The surface this antibody covered on its target, a bacterial plasmid stabilization system protein, was mostly helical, with a strand along one edge. It offered a hydrophobic patch of leucine, isoleucine and phenylalanine side chains, accompanied by acidic residues, amides and lysines. All the structures and binding effects described here were predicted by computation, and none was measured.

Target sequence: MKEIIFHPLAQQELDDAIGYYKTQDKAIALEFLNTVESSTNLLTRYPELGLKFRGSVRRLVISKFPYSLLYRLLDGEQIYILAIAHHKQKPNYWRKRK

Starting antibody Fv: VH: QITLKESGPTLVKPTQTLTLTCTFSGFLLFTDWSVISWIRQPPGKALEWLALIEYNDKKLNNPSLKSRLTVTKDTSKNQVVLTMTNMDPVDTATYYCARAFDKFDFNYWGQGTLVTVSS VL: DIQMTQSPSSLSTSVGDRVTITCRASQGISNKLAWYQQKPGKAPKLLIYEASSLQSGVASRFSGSGSGTDFTFTISSLQPEDVATYFCQQSYSNPATFGQGTKLEIK

Modelled complex:
Amino acid sequence: MKEIIFHPLAQQELDDAIGYYKTQDKAIALEFLNTVESSTNLLTRYPELGLKFRGSVRRLVISKFPYSLLYRLLDGEQIYILAIAHHKQKPNYWRKRK
Amino acid sequence: QITLKESGPTLVKPTQTLTLTCTFSGFLLFTDWSVISWIRQPPGKALEWLALIEYNDKKLNNPSLKSRLTVTKDTSKNQVVLTMTNMDPVDTATYYCARAFDKFDFNYWGQGTLVTVSS
Amino acid sequence: DIQMTQSPSSLSTSVGDRVTITCRASQGISNKLAWYQQKPGKAPKLLIYEASSLQSGVASRFSGSGSGTDFTFTISSLQPEDVATYFCQQSYSNPATFGQGTKLEIK
Repeated sequence: MKEIIFHPLAQQELDDAIGYYKTQDKAIALEFLNTVESSTNLLTRYPELGLKFRGSVRRLVISKFPYSLLYRLLDGEQIYILAIAHHKQKPNYWRKRK
Repeated sequence: QITLKESGPTLVKPTQTLTLTCTFSGFLLFTDWSVISWIRQPPGKALEWLALIEYNDKKLNNPSLKSRLTVTKDTSKNQVVLTMTNMDPVDTATYYCARAFDKFDFNYWGQGTLVTVSS
Repeated sequence: DIQMTQSPSSLSTSVGDRVTITCRASQGISNKLAWYQQKPGKAPKLLIYEASSLQSGVASRFSGSGSGTDFTFTISSLQPEDVATYFCQQSYSNPATFGQGTKLEIK
């Protein structure tokens, strides 16, 4: 199974999104976290599940929430999460992440 | 499906070091909102929180036991390891690993492993 | 450490009865209190978090109330499968601490 690696800014986006939902309802925050965990676990089994989006970057929409996983497949069986992107973010705001 | 399972020795002699391994599946440890804790329960007594470890290797230990506890992780194996030194018969308990949301909301538990400390 | 004191220590009652268990914290903990059910030989199960919020998948006969130092857990109509020990736990400060438990039995 492939290893998951987060870009530091993607990690921050994940933590911020969970914190945001927790201010509304802890149950929603937990549901969001579980859905992200489910999606990333699914990628470890099916790395090409996300649709090709831009260049080497693939996009997997997160069920029930207005977020997508933007990720790249690396050599050595690694999955590199570039962004946990809210759908209202400007297009390509993540493009400088390497 | 989220699961956790404790493994290690079930019998330890006084003064020996206990090493327990928590193997988890169905989630990955990649956010500070989701942590693995060790919790024990002596027979017929209250649960006692022991320690946690976060994604970034940040750790908290119960202050009453901090000199005896070490928690480490191996994310490539989905494992968290508890080491507890200088075991005593009073440390006889069922040891659990648990996933917590927001540090102390223990929403998924392993089945537990009974560790008996006797000569 | 914040001490959690439960009352009663044991309780025996009939199917269909209302069950009430209380938990007192040694200092104010806002609403940072959880209730767990533990059956013999099993791990605890989270029922209530933040004093009154029902965990997903938990039956609606379970409820919680309170804030500050005094908290109440209620089973509105006891069912045979509710035989267990119930614990409160504070999540306000490190270390997390648990009540001694209330053993619930059916007459």

Residues are numbered sequentially along each chain, with VH and VL marking the antibody's heavy and light variable domains. In the starting model, CDR-H1 lay against the target's strand and the helix around Asp15, while CDR-H3 reached target Lys22, Lys26, Leu30 and Glu37. Each mutant was built on the running best, initially this starting design.

## Mutant 1: VH 28 and VL 50

When VH Leu28 to Lys and VL Glu50 to Trp were introduced, predicted binding declined. VH Leu28 had rested against target Ile4, and VL Glu50 had formed a salt bridge with target Lys26. The mutant could not be placed reliably, but putting a charge at a hydrophobic contact and removing one from an ion pair could each have hurt.

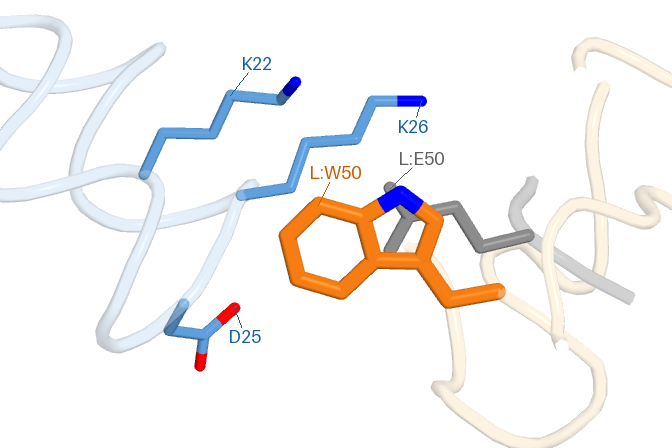
VL Glu50 to Trp beside target Lys22, Asp25 and Lys26, with the old side chain gray, the new one orange and target residues blue. Throughout, dashed lines are the polar contacts of just the one model drawn; some don't hold up in repeat predictions, and the text doesn't count them.

## Mutant 2: VH 30 and 31

The verdict on VH Phe30 to Met and Thr31 to Gln was reduced predicted binding. The phenylalanine had touched target Phe6, Leu14, Val36 and Glu37, and the threonine had hydrogen-bonded to target Asp15. The new contacts were uncertain, although glutamine may have been too long to replace a short hydroxyl side chain.

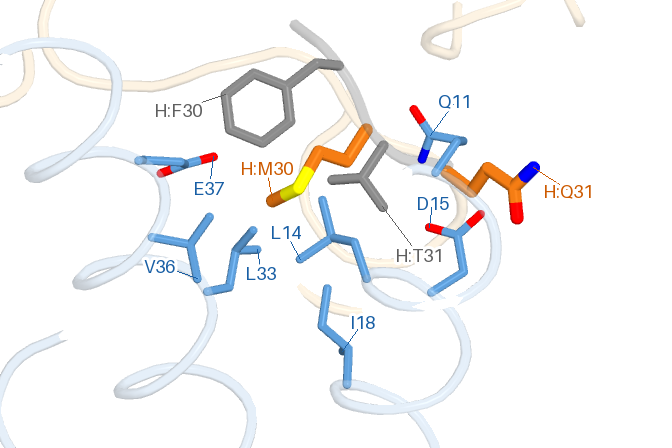
VH Phe30 to Met and Thr31 to Gln, overlaid on the earlier pose near target Leu14, Asp15 and Val36.

## Mutant 3: VH 55, 102 and 105

Given VH Tyr55 to His, Asp102 to Trp and Asp105 to Arg, the mutant was expected to fall short of the running best. The tyrosine had contacted target Gln11, while the aspartates had paired with target Lys22 and Lys26, respectively. No dependable binding geometry emerged. Replacing acids with a bulky ring and a positive charge plausibly suited those lysines poorly.

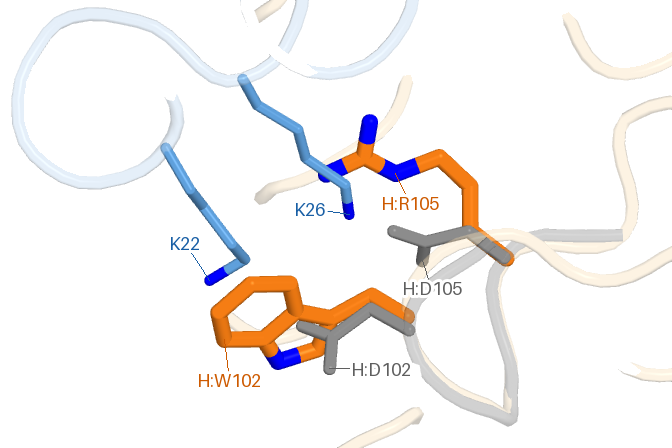
VH Asp102 to Trp and Asp105 to Arg, overlaid on the earlier pose beside target Lys22 and Lys26.

## Mutant 4: VH 55 and 99, VL 55

Against the running best, the mutant with VH Tyr55 to Gly, VH Arg99 to Gly and VL Gln55 to His lost on predicted affinity. VH Arg99 had made a hydrogen bond to target Asn34 and a salt bridge to target Glu37. Glycine has no side chain to replace these, or the tyrosine's contact with target Gln11, while VL Gln55 had no stable contact to lose. The mutant's placement was unresolved, so that explanation remained tentative.

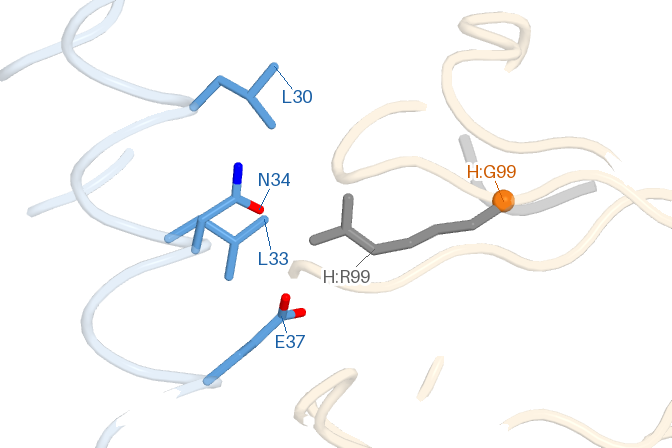
VH Arg99 to Gly, overlaid on the earlier pose near target Asn34 and Glu37.

## Mutant 5: VH 30

When VH Phe30 to Ile was introduced alone, predicted binding improved. Isoleucine kept the contacts with target Phe6 and Leu14 and the backbone hydrogen bond to target Gln11, while giving up those with target Val36 and Glu37. A compact, branched side chain may have fitted this hydrophobic spot more comfortably than a ring reaching toward an acid. This mutant became the running best.

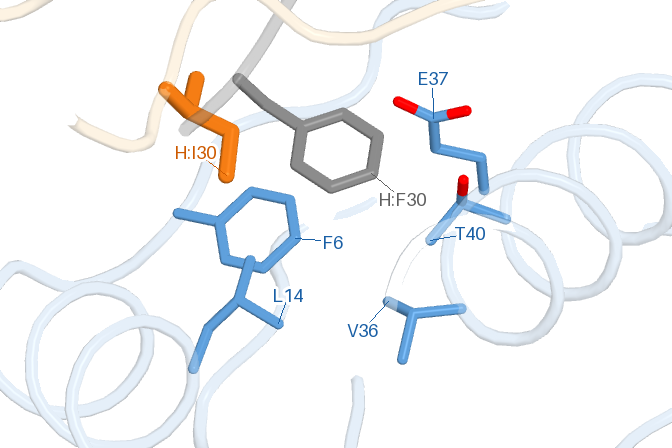
VH Phe30 to Ile among target Phe6, Leu14, Val36 and Glu37.

## Mutant 6: VH 33 and 101

For VH Trp33 to His and Phe101 to Asn, the computed verdict was greatly reduced binding. The tryptophan had lain along target Asp15, Ile18, Gly19 and Lys22, and the phenylalanine had nestled among target Ile18, Lys26, Ala29, Leu30 and Leu33. The model gave no trustworthy arrangement, but smaller, more polar residues probably covered this hydrophobic surface poorly.

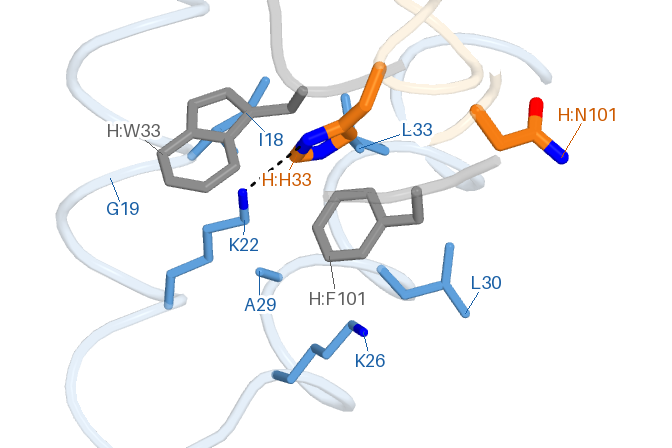
VH Trp33 to His and Phe101 to Asn near target Ile18, Lys22, Leu30 and Leu33.

## Mutant 7: VH 30, 101 and 105

With VH Ile30 to Leu, Phe101 to Pro and Asp105 to Ser, binding was expected to fall far short of the running best. These mutations reshaped the side chain facing target Phe6 and Leu14, removed the ring beside target Leu30 and Leu33, and took away an acid paired with target Lys26. Proline may also have distorted CDR-H3, although the complex was too uncertain to tell.

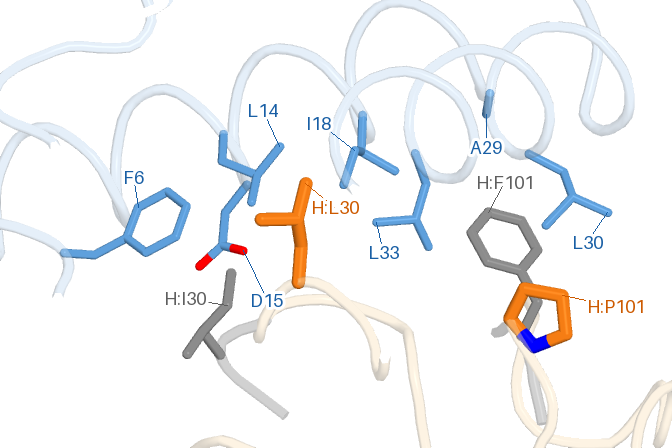
VH Ile30 to Leu and Phe101 to Pro, overlaid on the earlier pose near target Phe6, Leu14, Leu30 and Leu33.

## Mutant 8: VH 31, 33 and 101

The mutant with VH Thr31 to Ser, Trp33 to Tyr and Phe101 to Val roughly tied with the running best on predicted affinity. Serine only grazed the target, and the hydrogen bonds from VH 31 and 33 to target Asp15 disappeared. Valine held only target Leu30, but tyrosine now reached target Leu30 and Leu33 as well as Ile18 and Lys22, and VH Ile30 also met target Leu33.

This redistributed hydrophobic cover may have offset the losses, which included the salt bridges from VH Asp102 and Asp105. The mutations were not carried forward.

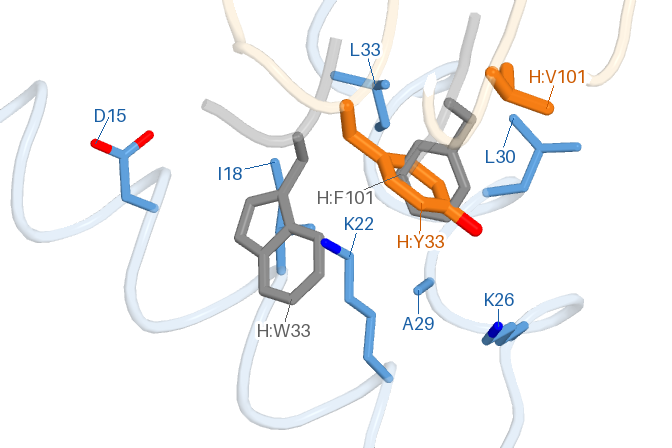
VH Trp33 to Tyr and Phe101 to Val near target Ile18, Lys22, Leu30 and Leu33.

## Mutant 9: VH 26, 99 and 107

When VH Gly26 to Ala, Arg99 to Tyr and Asn107 to Met went into the running best, predicted binding declined sharply. The glycine had made no consistent contact, and the asparagine had only brushed target Leu30. That left the arginine's salt bridge to target Glu37 as the most obvious loss, though no reliable structure was available to support the inference.

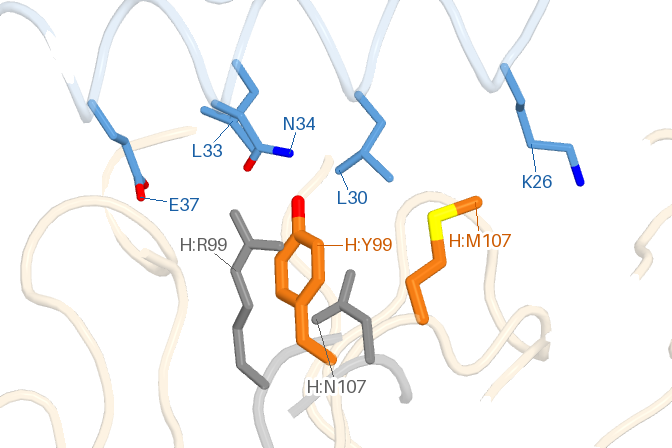
VH Arg99 to Tyr and Asn107 to Met near target Leu30, Asn34 and Glu37.

## Mutant 10: VH 31 and 32

The verdict on VH Thr31 to Ser and Asp32 to Gly was greatly improved predicted binding. Serine preserved the hydrogen bond to target Asp15 and added contact with target Leu14. VH 32 only skimmed target Asp15 before and after, but glycine removed a negative charge near that acid and can adopt backbone shapes that other residues resist.

Less repulsion and a better-seated loop were both plausible, though neither mutation was tested alone. Both joined VH Ile30 in the running best.

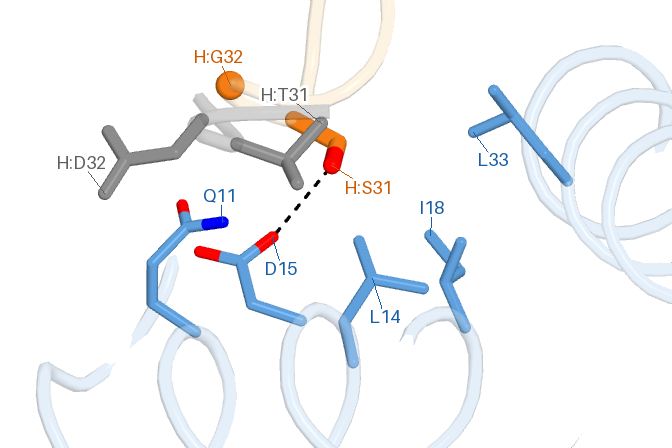
VH Thr31 to Ser and Asp32 to Gly beside target Gln11, Leu14 and Asp15.

## Mutant 11: VH 34, 105 and 107

Given VH Ser34 to Val, Asp105 to Glu and Asn107 to Phe, the mutant was expected to surpass the running best in binding. Phenylalanine settled against target Leu30, which asparagine had hardly reached, and glutamate maintained the salt bridge to target Lys26. Valine gave up serine's hydrogen bond to target Glu37 and made only a glancing contact with target Leu33.

Elsewhere, VH Gly26 and Gly32 gained backbone hydrogen bonds to target Asn41 and Asp15, respectively. VH Leu28 exchanged target Thr40 and Asn41 for Ile4, and VH Ile30 lost a contact with target Val36. The benefit may have come from added hydrophobic cover, this resettling of CDR-H1, or both. All three mutations were carried forward.

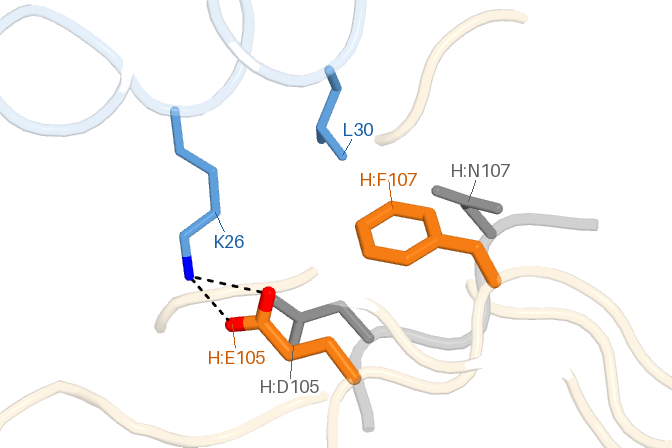
VH Asp105 to Glu and Asn107 to Phe beside target Lys26 and Leu30.

## Mutant 12: VH 55 and 105

Against the running best, VH Tyr55 to Arg with Glu105 to Tyr lost heavily on modelled affinity. Arginine made fuller contact with target Gln11 than its predecessor, while the new tyrosine touched target Lys26 without a salt bridge. VH Asp102 picked up an ion pair with that lysine, but the backbone hydrogen bonds from VH Gly26 and Ile30 vanished, suggesting that the damage extended into CDR-H1.

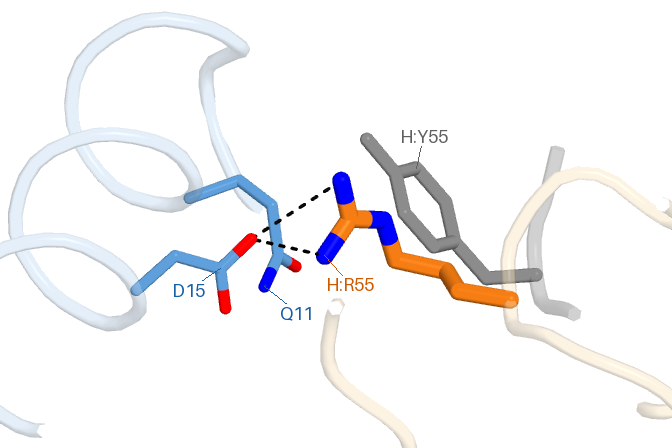
VH Tyr55 to Arg near target Gln11 and Asp15.

## Mutant 13: VH 101 and VL 50

When VH Phe101 to Gln and VL Glu50 to Tyr were introduced, computed binding fell steeply. The phenylalanine had contacted target Ile18, Lys22, Lys26, Leu30 and Leu33, and the glutamate had paired with target Lys26. Where the replacements sat was unclear, but an amide on hydrophobic ground and a missing negative charge were both likely liabilities.

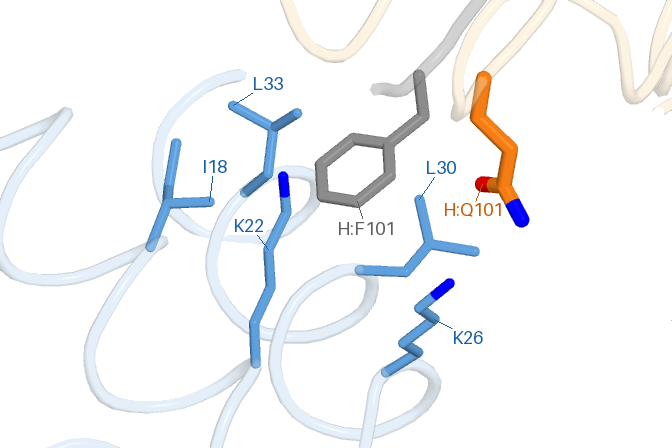
VH Phe101 to Gln among target Ile18, Lys22, Lys26, Leu30 and Leu33.

## Mutant 14: VH 30 and VL 49

The predicted verdict on VH Ile30 to Leu and VL Tyr49 to Arg was much weaker binding. Leucine retained the backbone hydrogen bond to target Gln11 but lost target Phe6 and Leu14, hinting that shape mattered as well as hydrophobicity. Arginine lost tyrosine's contact with target Leu30 and put a positive charge against target Lys26. Either mutation could have driven the drop.

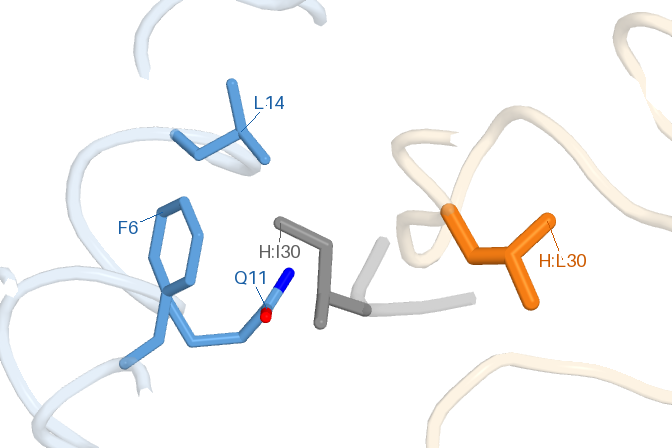
VH Ile30 to Leu beside target Phe6, Gln11 and Leu14.

## Mutant 15: VH 30, 32 and 33

Given VH Ile30 to Thr, Gly32 to Tyr and Trp33 to Tyr, binding was expected to trail the running best by a wide margin. VH 30 and 32 no longer held the target consistently, losing their backbone hydrogen bonds to its Gln11 and Asp15. VH Tyr33 hydrogen-bonded to target Asp15 and touched Ile18, but lacked tryptophan's reach to target Gly19 and Lys22. Much of the loop's grip appeared to have gone.

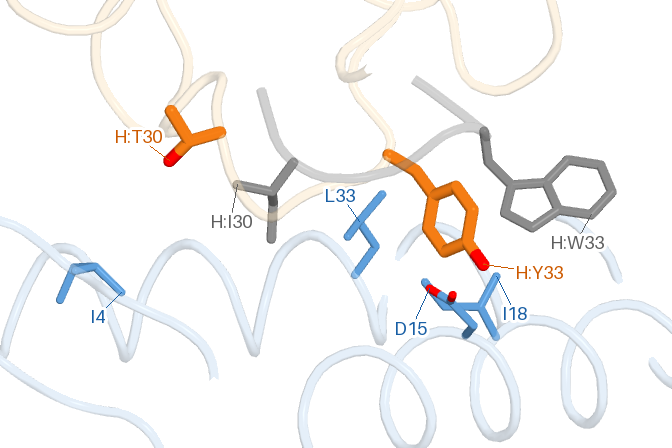
VH Trp33 to Tyr and Ile30 to Thr near target Ile4, Asp15, Ile18 and Leu33, with the old binder overlaid on the new pose.

## Mutant 16: VH 26 and 33

Compared with the running best, VH Gly26 to Leu with Trp33 to His lost badly on predicted affinity. Leucine touched target Asn41 but lacked glycine's backbone hydrogen bond to it. Histidine kept the bond to the backbone of target Asp15 and added one to target Lys22, yet covered less of the helix. VH Ile30 also slipped off target Phe6, so the added polar contact apparently could not repay these losses.

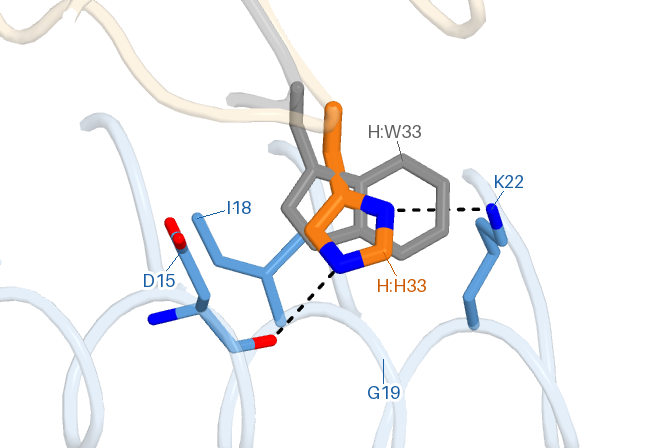
VH Trp33 to His against target Asp15, Ile18, Gly19 and Lys22.

## Mutant 17: VH 30, 31 and 102

When VH Ile30 to Pro, Ser31 to Asn and Asp102 to Gly were introduced, predicted binding dropped greatly. Proline, which has no backbone NH, touched target Phe6 and Gln11 but lost the Gln11 hydrogen bond and the Leu14 contact. Asparagine leaned on target Ile18 instead of bonding to Asp15, and glycine removed the salt bridge to target Lys22. Each loss could have contributed.

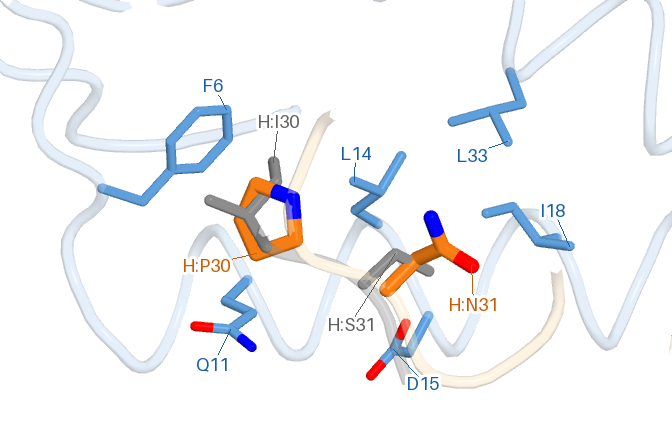
VH Ile30 to Pro and Ser31 to Asn near target Phe6, Gln11, Asp15 and Ile18.

## Mutant 18: VH 28

The verdict on VH Leu28 to Phe was essentially unchanged predicted binding. The ring kept contact with target Ile4 and traded target Phe6 for Thr44. Elsewhere, VH Val34 closed on target Leu33 and VH Tyr55 hydrogen-bonded to target Gln11, without evident net benefit. This spot seemed to accept either hydrophobic residue, and leucine stayed.

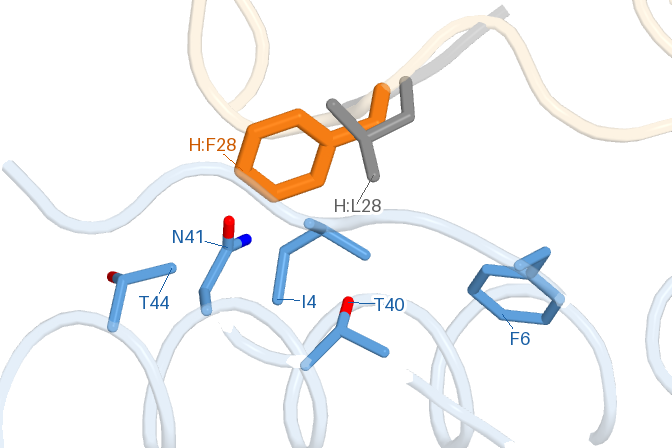
VH Leu28 to Phe near target Ile4, Phe6 and Thr44.

## The resulting design and its lessons

The overall best was mutant 11, predicted to bind far better than the starting design. It carried VH Phe30 to Ile, Thr31 to Ser, Asp32 to Gly, Ser34 to Val, Asp105 to Glu and Asn107 to Phe, with VL unchanged, and its interface was modelled with confidence.

Final sequence: VH: QITLKESGPTLVKPTQTLTLTCTFSGFLLISGWVVISWIRQPPGKALEWLALIEYNDKKLNNPSLKSRLTVTKDTSKNQVVLTMTNMDPVDTATYYCARAFDKFEFFYWGQGTLVTVSS VL: DIQMTQSPSSLSTSVGDRVTITCRASQGISNKLAWYQQKPGKAPKLLIYEASSLQSGVASRFSGSGSGTDFTFTISSLQPEDVATYFCQQSYSNPATFGQGTKLEIK

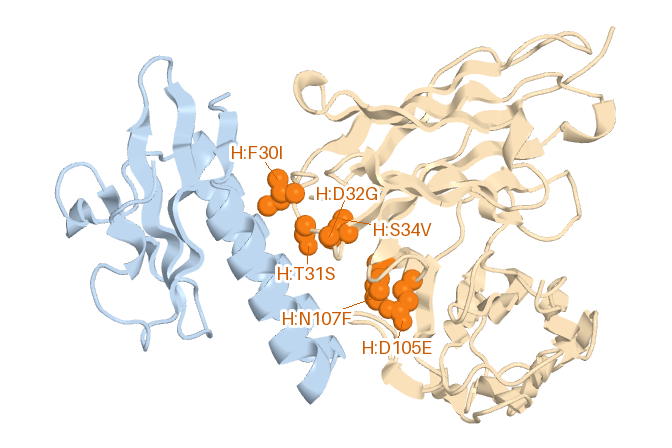
The whole final complex, with the target pale blue, the binder pale orange and side chains that differ from the start shown as orange spheres.

The predictions favored hydrophobic cover of a suitable shape. Isoleucine at VH 30, facing target Phe6 and Leu14, was the only improvement isolated to a single mutation, while VH 28 accepted leucine or phenylalanine against target Ile4. VH Trp33, Phe101 and Phe107, helped by VL Tyr49, covered the patch around target Ile18, Leu30 and Leu33. Tyrosine at VH 33 with valine at VH 101 was tolerated in one combination, suggesting that this coverage could be shared in more than one way.

Around that patch, the predictions favored small, uncharged VH Ser31 and Gly32 beside target Asp15, and VH Gly26 with its backbone bonded to target Asn41. They also favored complementary charges: VH Arg99 for target Glu37, VH Asp102 for target Lys22, and VH Glu105 and VL Glu50 for target Lys26.

The warnings all came from combined mutations, so they were less certain for any one position. The predictions disfavored histidine at VH 33, amides at VH 101, proline at VH 30 or 101, replacing VH Ile30 even with leucine, removing VH Arg99, and placing positive charge against the target's lysines.